Interviewer: The target is a flavin reductase like domain-containing protein from Planctomycetota, with this sequence: MFRRVRQGLFGRSCSVSDSDFQKSSSEVIGSILGRIPSGLFVITWQEQAVDKTMLTSWLMQAGFNPPSISIAVGDGRRFLSAVGSGNFRFVINVLSENQRSLLGKFGKPPARDDEPFSGLDIRRSPCGAGILRDSVGWMECRARPAFLPAATEQSNGDHAIVVADVLAAERSSEGTPIVHLRKSGLHY

The starting nanobody, numbered sequentially along its chain, is: QVQLVESGGGLVQAGGSLRLSCAASGRLFNIIAMGWFRQAPGKEREFVAVVMVSDGVTDYAHSVKGRFTISRDNAKNTVYLQMNSLKPEDTAVYYCAVLQEDPGLGPEMYWGQGTQVTVSS

In silico complex, binder last:
Amino acid sequence: MFRRVRQGLFGRSCSVSDSDFQKSSSEVIGSILGRIPSGLFVITWQEQAVDKTMLTSWLMQAGFNPPSISIAVGDGRRFLSAVGSGNFRFVINVLSENQRSLLGKFGKPPARDDEPFSGLDIRRSPCGAGILRDSVGWMECRARPAFLPAATEQSNGDHAIVVADVLAAERSSEGTPIVHLRKSGLHY
Amino acid sequence: QVQLVESGGGLVQAGGSLRLSCAASGRLFNIIAMGWFRQAPGKEREFVAVVMVSDGVTDYAHSVKGRFTISRDNAKNTVYLQMNSLKPEDTAVYYCAVLQEDPGLGPEMYWGQGTQVTVSS
Repeated sequence: MFRRVRQGLFGRSCSVSDSDFQKSSSEVIGSILGRIPSGLFVITWQEQAVDKTMLTSWLMQAGFNPPSISIAVGDGRRFLSAVGSGNFRFVINVLSENQRSLLGKFGKPPARDDEPFSGLDIRRSPCGAGILRDSVGWMECRARPAFLPAATEQSNGDHAIVVADVLAAERSSEGTPIVHLRKSGLHY
Repeated sequence: QVQLVESGGGLVQAGGSLRLSCAASGRLFNIIAMGWFRQAPGKEREFVAVVMVSDGVTDYAHSVKGRFTISRDNAKNTVYLQMNSLKPEDTAVYYCAVLQEDPGLGPEMYWGQGTQVTVSS
């Protein structure tokens, strides 16, 4: 908890009444959160030589040295269990605007015995994970331990943050990545 | 608890037209895309058309490009597929699909029950 700044620093006039300040509603907060552009990505990995995939959108660069990314992952996703196993590697495929036809294939939860790459010509990364041809590019990453946001009275920890170091990468083309906006960043 | 209800399927002669519609309701959250897929007997479900919600960009399977048009009604969370110049090979069950950002899960695809389209020669 941070200490309050003293009112004297702002010339006392900053001791304003509630009539001079309106709290932001969840609608207002959501409307600006939804303006943060998001990509679409297919994360791939293997569990005992069985391919797993996850379509995700909340992915951002997290650092330069080493090159790293962050991913906000919904609580209860299989990906988080894989991160928890330690020494976990996976691939991020950056979807291009020409790959919208694949959204149906990767947008459903993977079944235990599903063949997620059925009908696709794919490559394999050094860790064995699937690389989608014709994507903007791909990155093989090593996960750090997952980080959960601090719980609050109203929060059940809806997402974990995974930071991962980029170990290998390839740019496949000069293609344009898919980018999308949301109506609200908080709820319907 | 996302519900997708397709309508407009049926029997039509080759060269004819049909218009499918799909209304999304229930626990809706930030919809990323709406689309149509189809499954002919003995084949895997295949992509037909998609519209991206944020910018309205559309895309189509090669086999239907120029004959089918996807559109949506922003106010009603409803997507349409206008199918013209129908061929017997368009015979399939047509599924509506919605990709949305689910709380706690991220992007998730939801499917309708499907509507039969039969094109007679």

Designer: Every structure and binding outcome here comes from a model, and none is a measurement.

Interviewer: The first mutant changes the binder's glutamate 101 to alanine. This CDR3 glutamate hydrogen-bonds to the target's Ser57 and rests against its Arg182. Does the change undermine what our template, the best design so far, does well?

Designer: Yes, predicted binding falls sharply, and the model finds no reliable pose. Alanine cannot make that hydrogen bond and offers no negative charge near the arginine, which probably explains the loss. We keep the starting design.

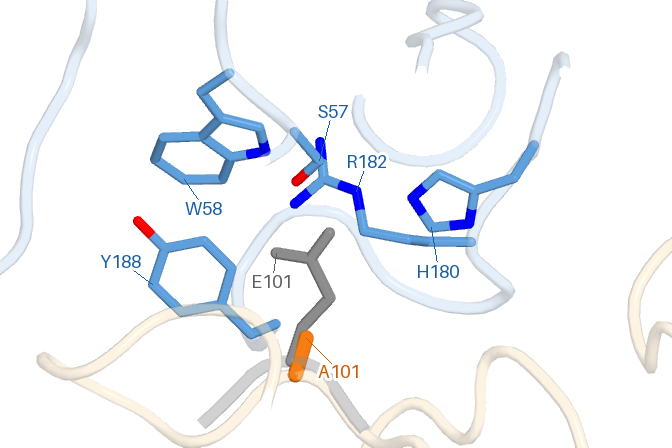
Glutamate 101 to alanine near the target's Ser57 and Arg182, with the old side chain gray, the new one orange and target residues blue. Here and below, any dashes link polar atoms that lie close in one sampled model; the text counts only contacts that most of the models share.

Interviewer: Next come leucine 28 to phenylalanine in CDR1 and serine 54 to glutamate in CDR2. The leucine grazes the target's Tyr188, and the serine sits against its Leu181. What is the net effect on binding?

Designer: Essentially none is predicted, so the template stays. Phe28 finds no lasting contact. Glu54 keeps the Leu181 contact and adds a salt bridge to the target's Lys183, but an exposed ion pair may barely repay the cost of displacing water.

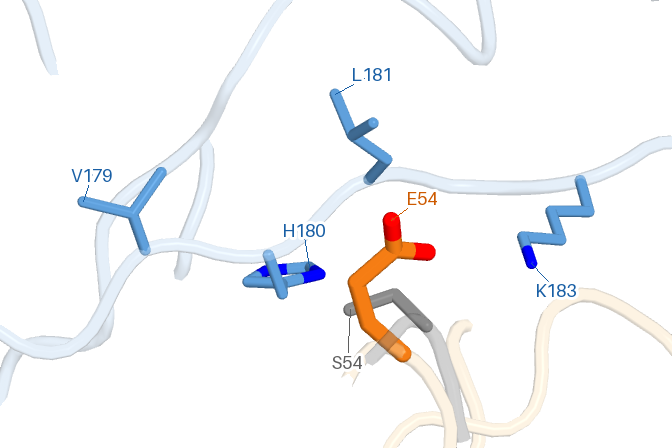
Serine 54 to glutamate beside the target's Leu181 and Lys183.

Interviewer: Take proline 107 to alanine with glutamate 108 to glutamine, both in CDR3. The proline lies against the target's Leu55 and Thr56, while the glutamate brushes its Arg77 and Gly107 through Pro109. What is your best estimate?

Designer: Binding weakens greatly by this estimate, with no dependable pose, and the pair is dropped. Proline supplies both nonpolar surface and loop stiffness, so losing it is a plausible cause, though the lost charge could also contribute.

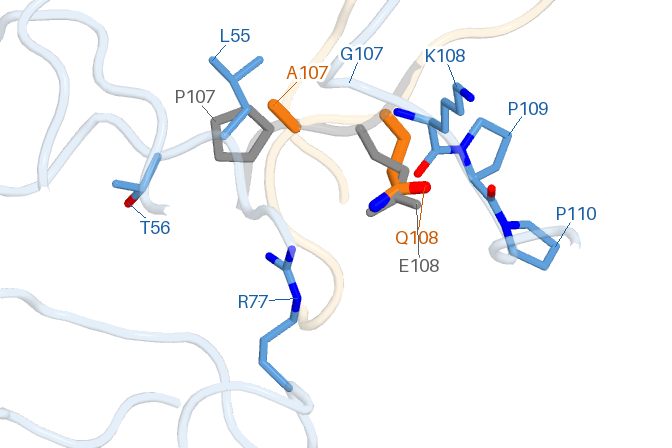
Proline 107 to alanine and glutamate 108 to glutamine, with the target's Leu55, Thr56, Arg77 and Pro109.

Interviewer: The binder's Asp59, in CDR2, only skims the target's Glu97 and Arg100. How is binding affected by aspartate 59 to glycine?

Designer: Very negatively in the prediction, which no longer settles on a pose. Such light contacts hardly explain that. Perhaps the charge near Arg100 matters, or glycine loosens the binder's backbone. The aspartate stays.

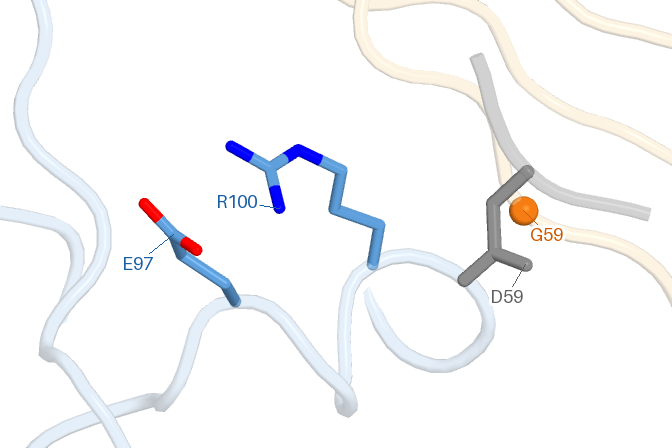
Aspartate 59 to glycine near the target's Glu97 and Arg100.

Interviewer: In CDR3, Leu105 makes a backbone hydrogen bond with the target's Arg77. If we changed leucine 105 to arginine, would binding suffer?

Designer: No, it is expected to hold steady, and the template is unchanged. Arg105 makes the same bond, presumably because a main-chain interaction asks little of the side chain.

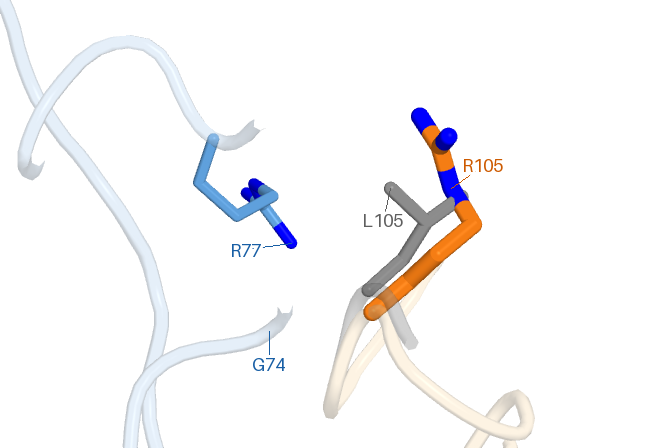
Leucine 105 to arginine beside the target's Gly74 and Arg77.

Interviewer: Now isoleucine 32 to serine, with serine 54 to methionine. The CDR1 isoleucine nestles against the target's Leu40 and His180, and the serine meets its Leu181. Does this undermine the template?

Designer: Yes, severely, according to the model, which cannot place the binder with confidence. A small polar serine probably leaves the Leu40 patch poorly covered. Methionine could be at fault too, and neither change is kept.

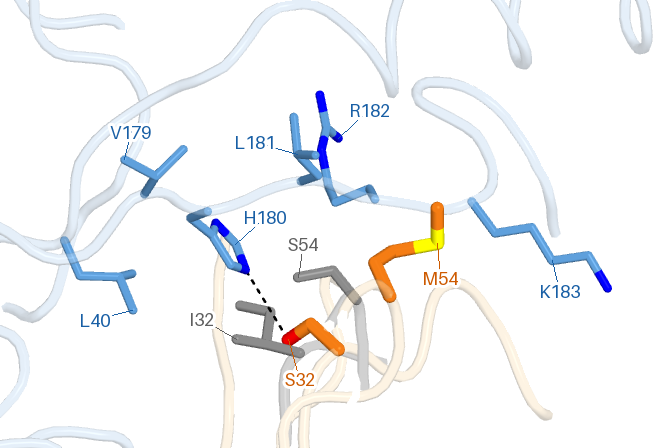
Isoleucine 32 to serine and serine 54 to methionine, with the target's Leu40, His180 and Leu181.

Interviewer: Back in CDR3, Leu99 presses against the target's Leu55 and Leu103, while Gly106 has no stable contact. What is the net effect of leucine 99 to aspartate plus glycine 106 to isoleucine?

Designer: A large predicted loss, without a trustworthy pose, so both are discarded. Burying a charge between leucines is likely to be costly. Isoleucine may also forbid a loop shape that glycine allows.

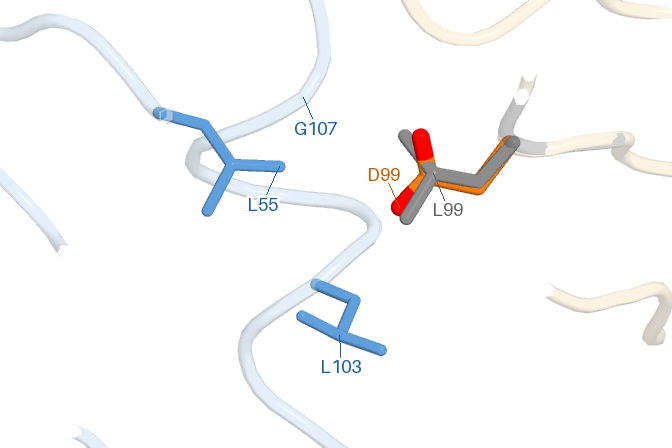
Leucine 99 to aspartate, laid onto the template's pose, with the target's Leu55 and Leu103.

Interviewer: Consider serine 54 to aspartate and aspartate 55 to serine, in CDR2. Ser54 touches the target's Leu181, and Asp55 has no consistent partner. Would you estimate that binding strengthens, weakens or holds?

Designer: It strengthens, by this estimate, and this mutant becomes the template. Asp54 stays against Leu181 and forms a salt bridge with the target's Arg35, while Ser55 remains free of steady contact. Shifting the negative charge toward a positive partner may be what helps, although the two changes cannot be credited separately.

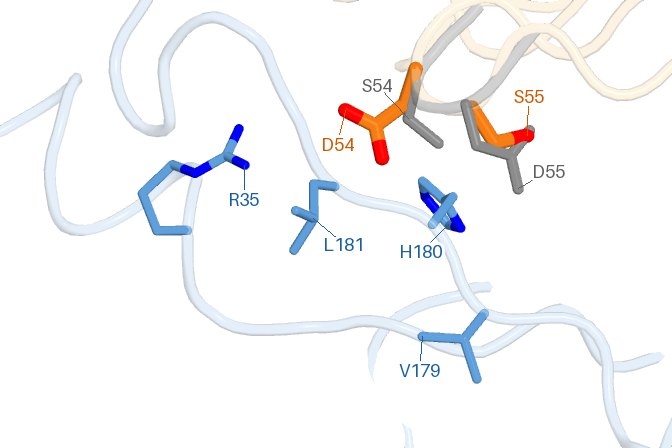
Serine 54 to aspartate and aspartate 55 to serine, near the target's Arg35 and Leu181.

Interviewer: How is binding affected by leucine 99 to phenylalanine with glycine 104 to tyrosine? The leucine touches the target's Leu55 and Leu103, and the CDR3 glycine bonds backbone to backbone with its Asp75.

Designer: Predicted binding drops steeply, no convincing pose emerges, and we leave both out. Phenylalanine is hydrophobic but may be too bulky for leucine's place, or tyrosine may disturb the loop. This mutant cannot tell those apart.

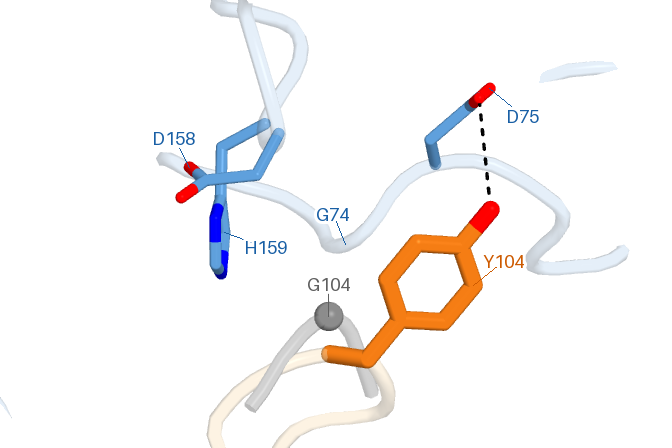
Glycine 104 to tyrosine near the target's Gly74, Asp75, Asp158 and His159.

Interviewer: Suppose we change leucine 99 to glutamate and glutamate 101 to lysine. Leu99 has those same leucine partners, and Glu101 now hydrogen-bonds to the target's Ser57 and His180 while lying against its Arg182. Would binding suffer?

Designer: Yes, heavily in the model, again with no reliable pose. One change likely forces a charge into a hydrophobic patch, and the other brings a positive charge toward Arg182. Either could be enough, and the template stands.

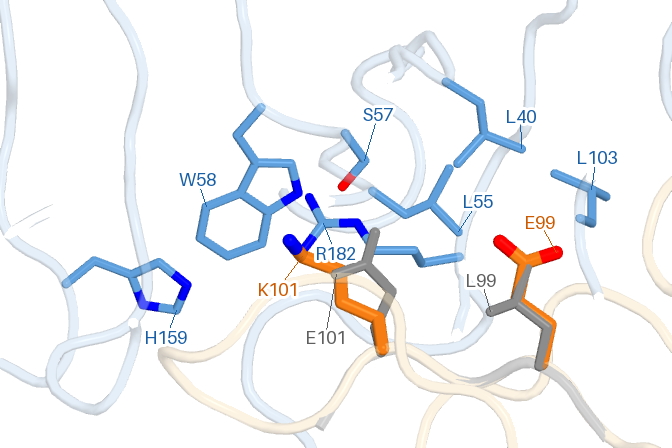
Leucine 99 to glutamate and glutamate 101 to lysine, laid onto the template's pose, with the target's Leu55, Ser57, Leu103 and Arg182.

Interviewer: Met109, in CDR3, lies against the target's helical Leu103, Gly104 and Gly107, and shares a backbone hydrogen bond with that last glycine. Does methionine 109 to serine undermine the template?

Designer: No, it is predicted to build on it, and we carry it forward. Ser109 keeps the backbone bond and both glycine contacts, and adds hydrogen bonds to the backbone of Leu103 and Gly104. The binder's Met52 also gains contact with Leu103. Glycines leave the main chain accessible, so a small hydroxyl group probably suits this surface better than a long nonpolar chain.

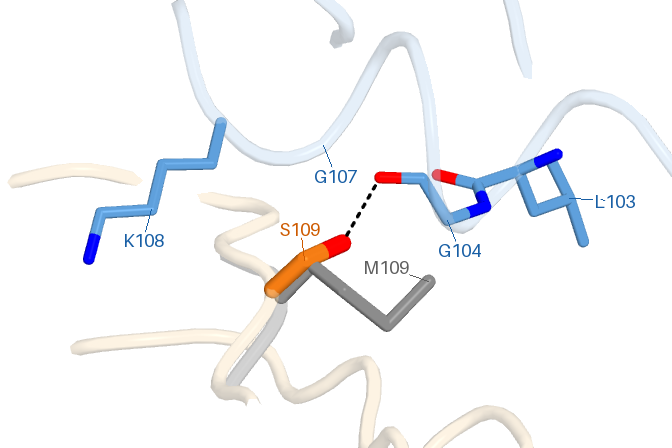
Methionine 109 to serine against the target's Leu103, Gly104 and Gly107.

Interviewer: Next are aspartate 54 to glutamate and glycine 104 to serine. Asp54 pairs with the target's Arg35, touches its Leu181 and bonds to that leucine's backbone. The binder's Gly104 makes backbone bonds to the target's Asp75 and Gly76. What is the net effect?

Designer: No real difference is predicted, so neither is adopted. Glu54 retains the salt bridge and packing but loses the backbone bond, and Ser104 merely grazes the target's Gly74 and Asp75. The binder's Pro107 and Glu108 lose their bonds to Arg77, while its Ser109 gains one to the target's Lys108 backbone. The lost bonds apparently matter little or are offset.

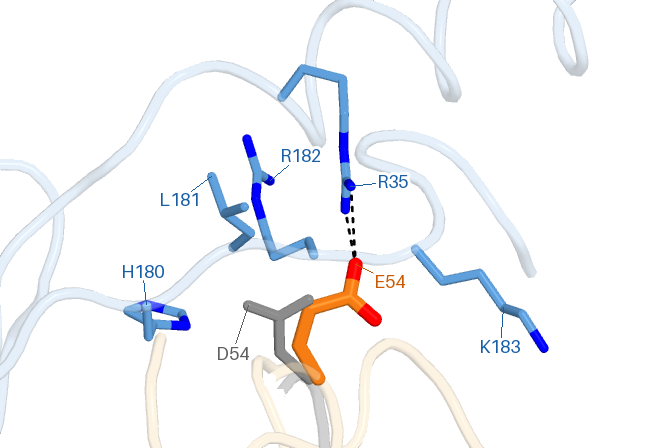
Aspartate 54 to glutamate near the target's Arg35 and Leu181.

Interviewer: What is your estimate for leucine 105 to arginine together with glutamate 108 to threonine? Leu105 touches the target's Gly76 and makes its backbone bond with Arg77, and Glu108 forms a salt bridge with that arginine.

Designer: Binding strengthens, by this estimate, giving us a new template. Arg105 keeps the backbone bond and lies along Arg77 and the target's Pro109, which Thr108 also touches. The binder's Pro107 trades its Arg77 bond for contact with Leu40, and Ser109 bonds to the Lys108 backbone.

Better packing may outweigh the lost salt bridge and two close approaches of like charges: the binder's Arg105 to Arg77, and its Arg45 to Lys108. Arg105 alone is neutral on the starting design, which hints at threonine or the combination, but the backgrounds differ.

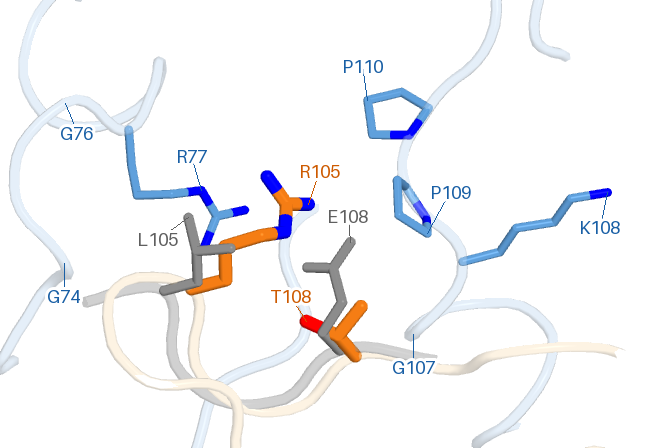
Leucine 105 to arginine and glutamate 108 to threonine, with the target's Gly76, Arg77 and Pro109.

Interviewer: In this template, Asp54 rests against the target's His180 and bonds to its Leu181 backbone. How is binding affected by aspartate 54 to arginine?

Designer: Very negatively, the model says, so aspartate stays. Arg54 loses those contacts, leans on the target's Lys183 and comes close to its Arg35. Repulsion in this positive neighborhood is the likely cause, consistent with serine and both acids being accommodated here.

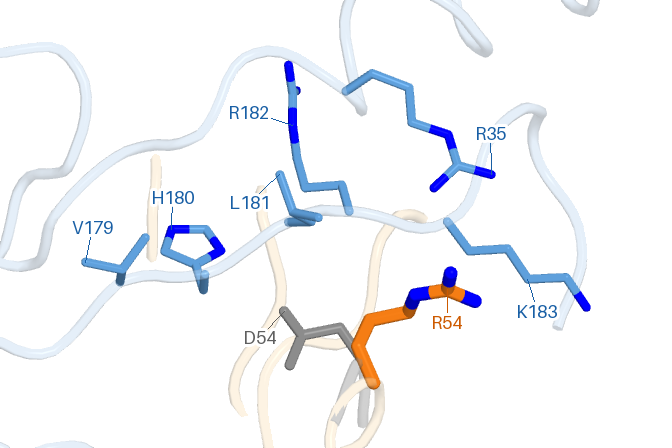
Aspartate 54 to arginine among the target's Arg35, His180, Leu181 and Lys183.

Interviewer: Phe29, in CDR1, sits against the target's Tyr188. The binder's Gly104 now only brushes the target's Gly74, Asp75, Arg77, Asp158 and His159. With phenylalanine 29 to threonine and glycine 104 to tyrosine, would binding suffer?

Designer: No, it is expected to hold steady, and we keep the template. Thr29 still touches Tyr188, and Tyr104 settles against Asp158. Tolerance of tyrosine here points toward Phe99 as the trouble in the earlier pairing, though the loop has since changed.

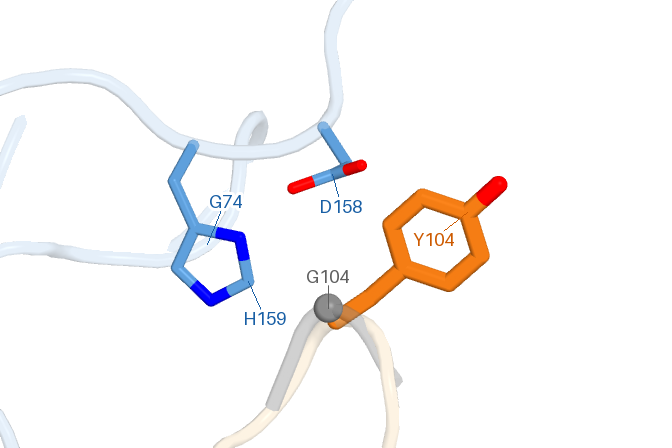
Glycine 104 to tyrosine near the target's Gly74, Asp158 and His159.

Interviewer: Which design is best overall?

Designer: The one that changes serine 54 to aspartate, aspartate 55 to serine, leucine 105 to arginine, glutamate 108 to threonine and methionine 109 to serine. It has a confidently modelled interface and is predicted to bind far better than the start. Its sequence is: QVQLVESGGGLVQAGGSLRLSCAASGRLFNIIAMGWFRQAPGKEREFVAVVMVDSGVTDYAHSVKGRFTISRDNAKNTVYLQMNSLKPEDTAVYYCAVLQEDPGRGPTSYWGQGTQVTVSS

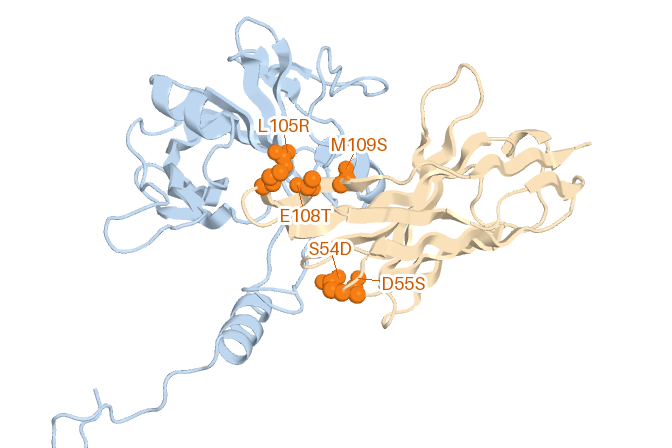
The whole final complex, with the target pale blue, the binder pale orange and side chains that differ from the start as orange spheres.

Interviewer: So what does this target want from a binder?

Designer: The predictions favor a nonpolar center, with the binder's Leu99 against the target's Leu55 and Leu103, Pro107 against Leu40, Leu55 and Thr56, and Ile32 against His180. Those three binder positions are only ever changed alongside others, so their individual importance is inferred.

Around that center, the predictions favor acids: Glu101 by the target's Ser57 and Arg182, Asp59 in a salt bridge with its Arg100, and Asp54 by its His180 and Leu181. They also favor a small hydrogen-bonding serine at binder position 109 against the helix backbone, and Arg105 with Thr108 over the target's Pro109.

Binder positions 28, 29 and 104 appear more forgiving. The model argues against arginine at 54, stripping the acid from 59 or 101 and, less directly, putting charge or extra bulk at 99 or shrinking 32 or 107.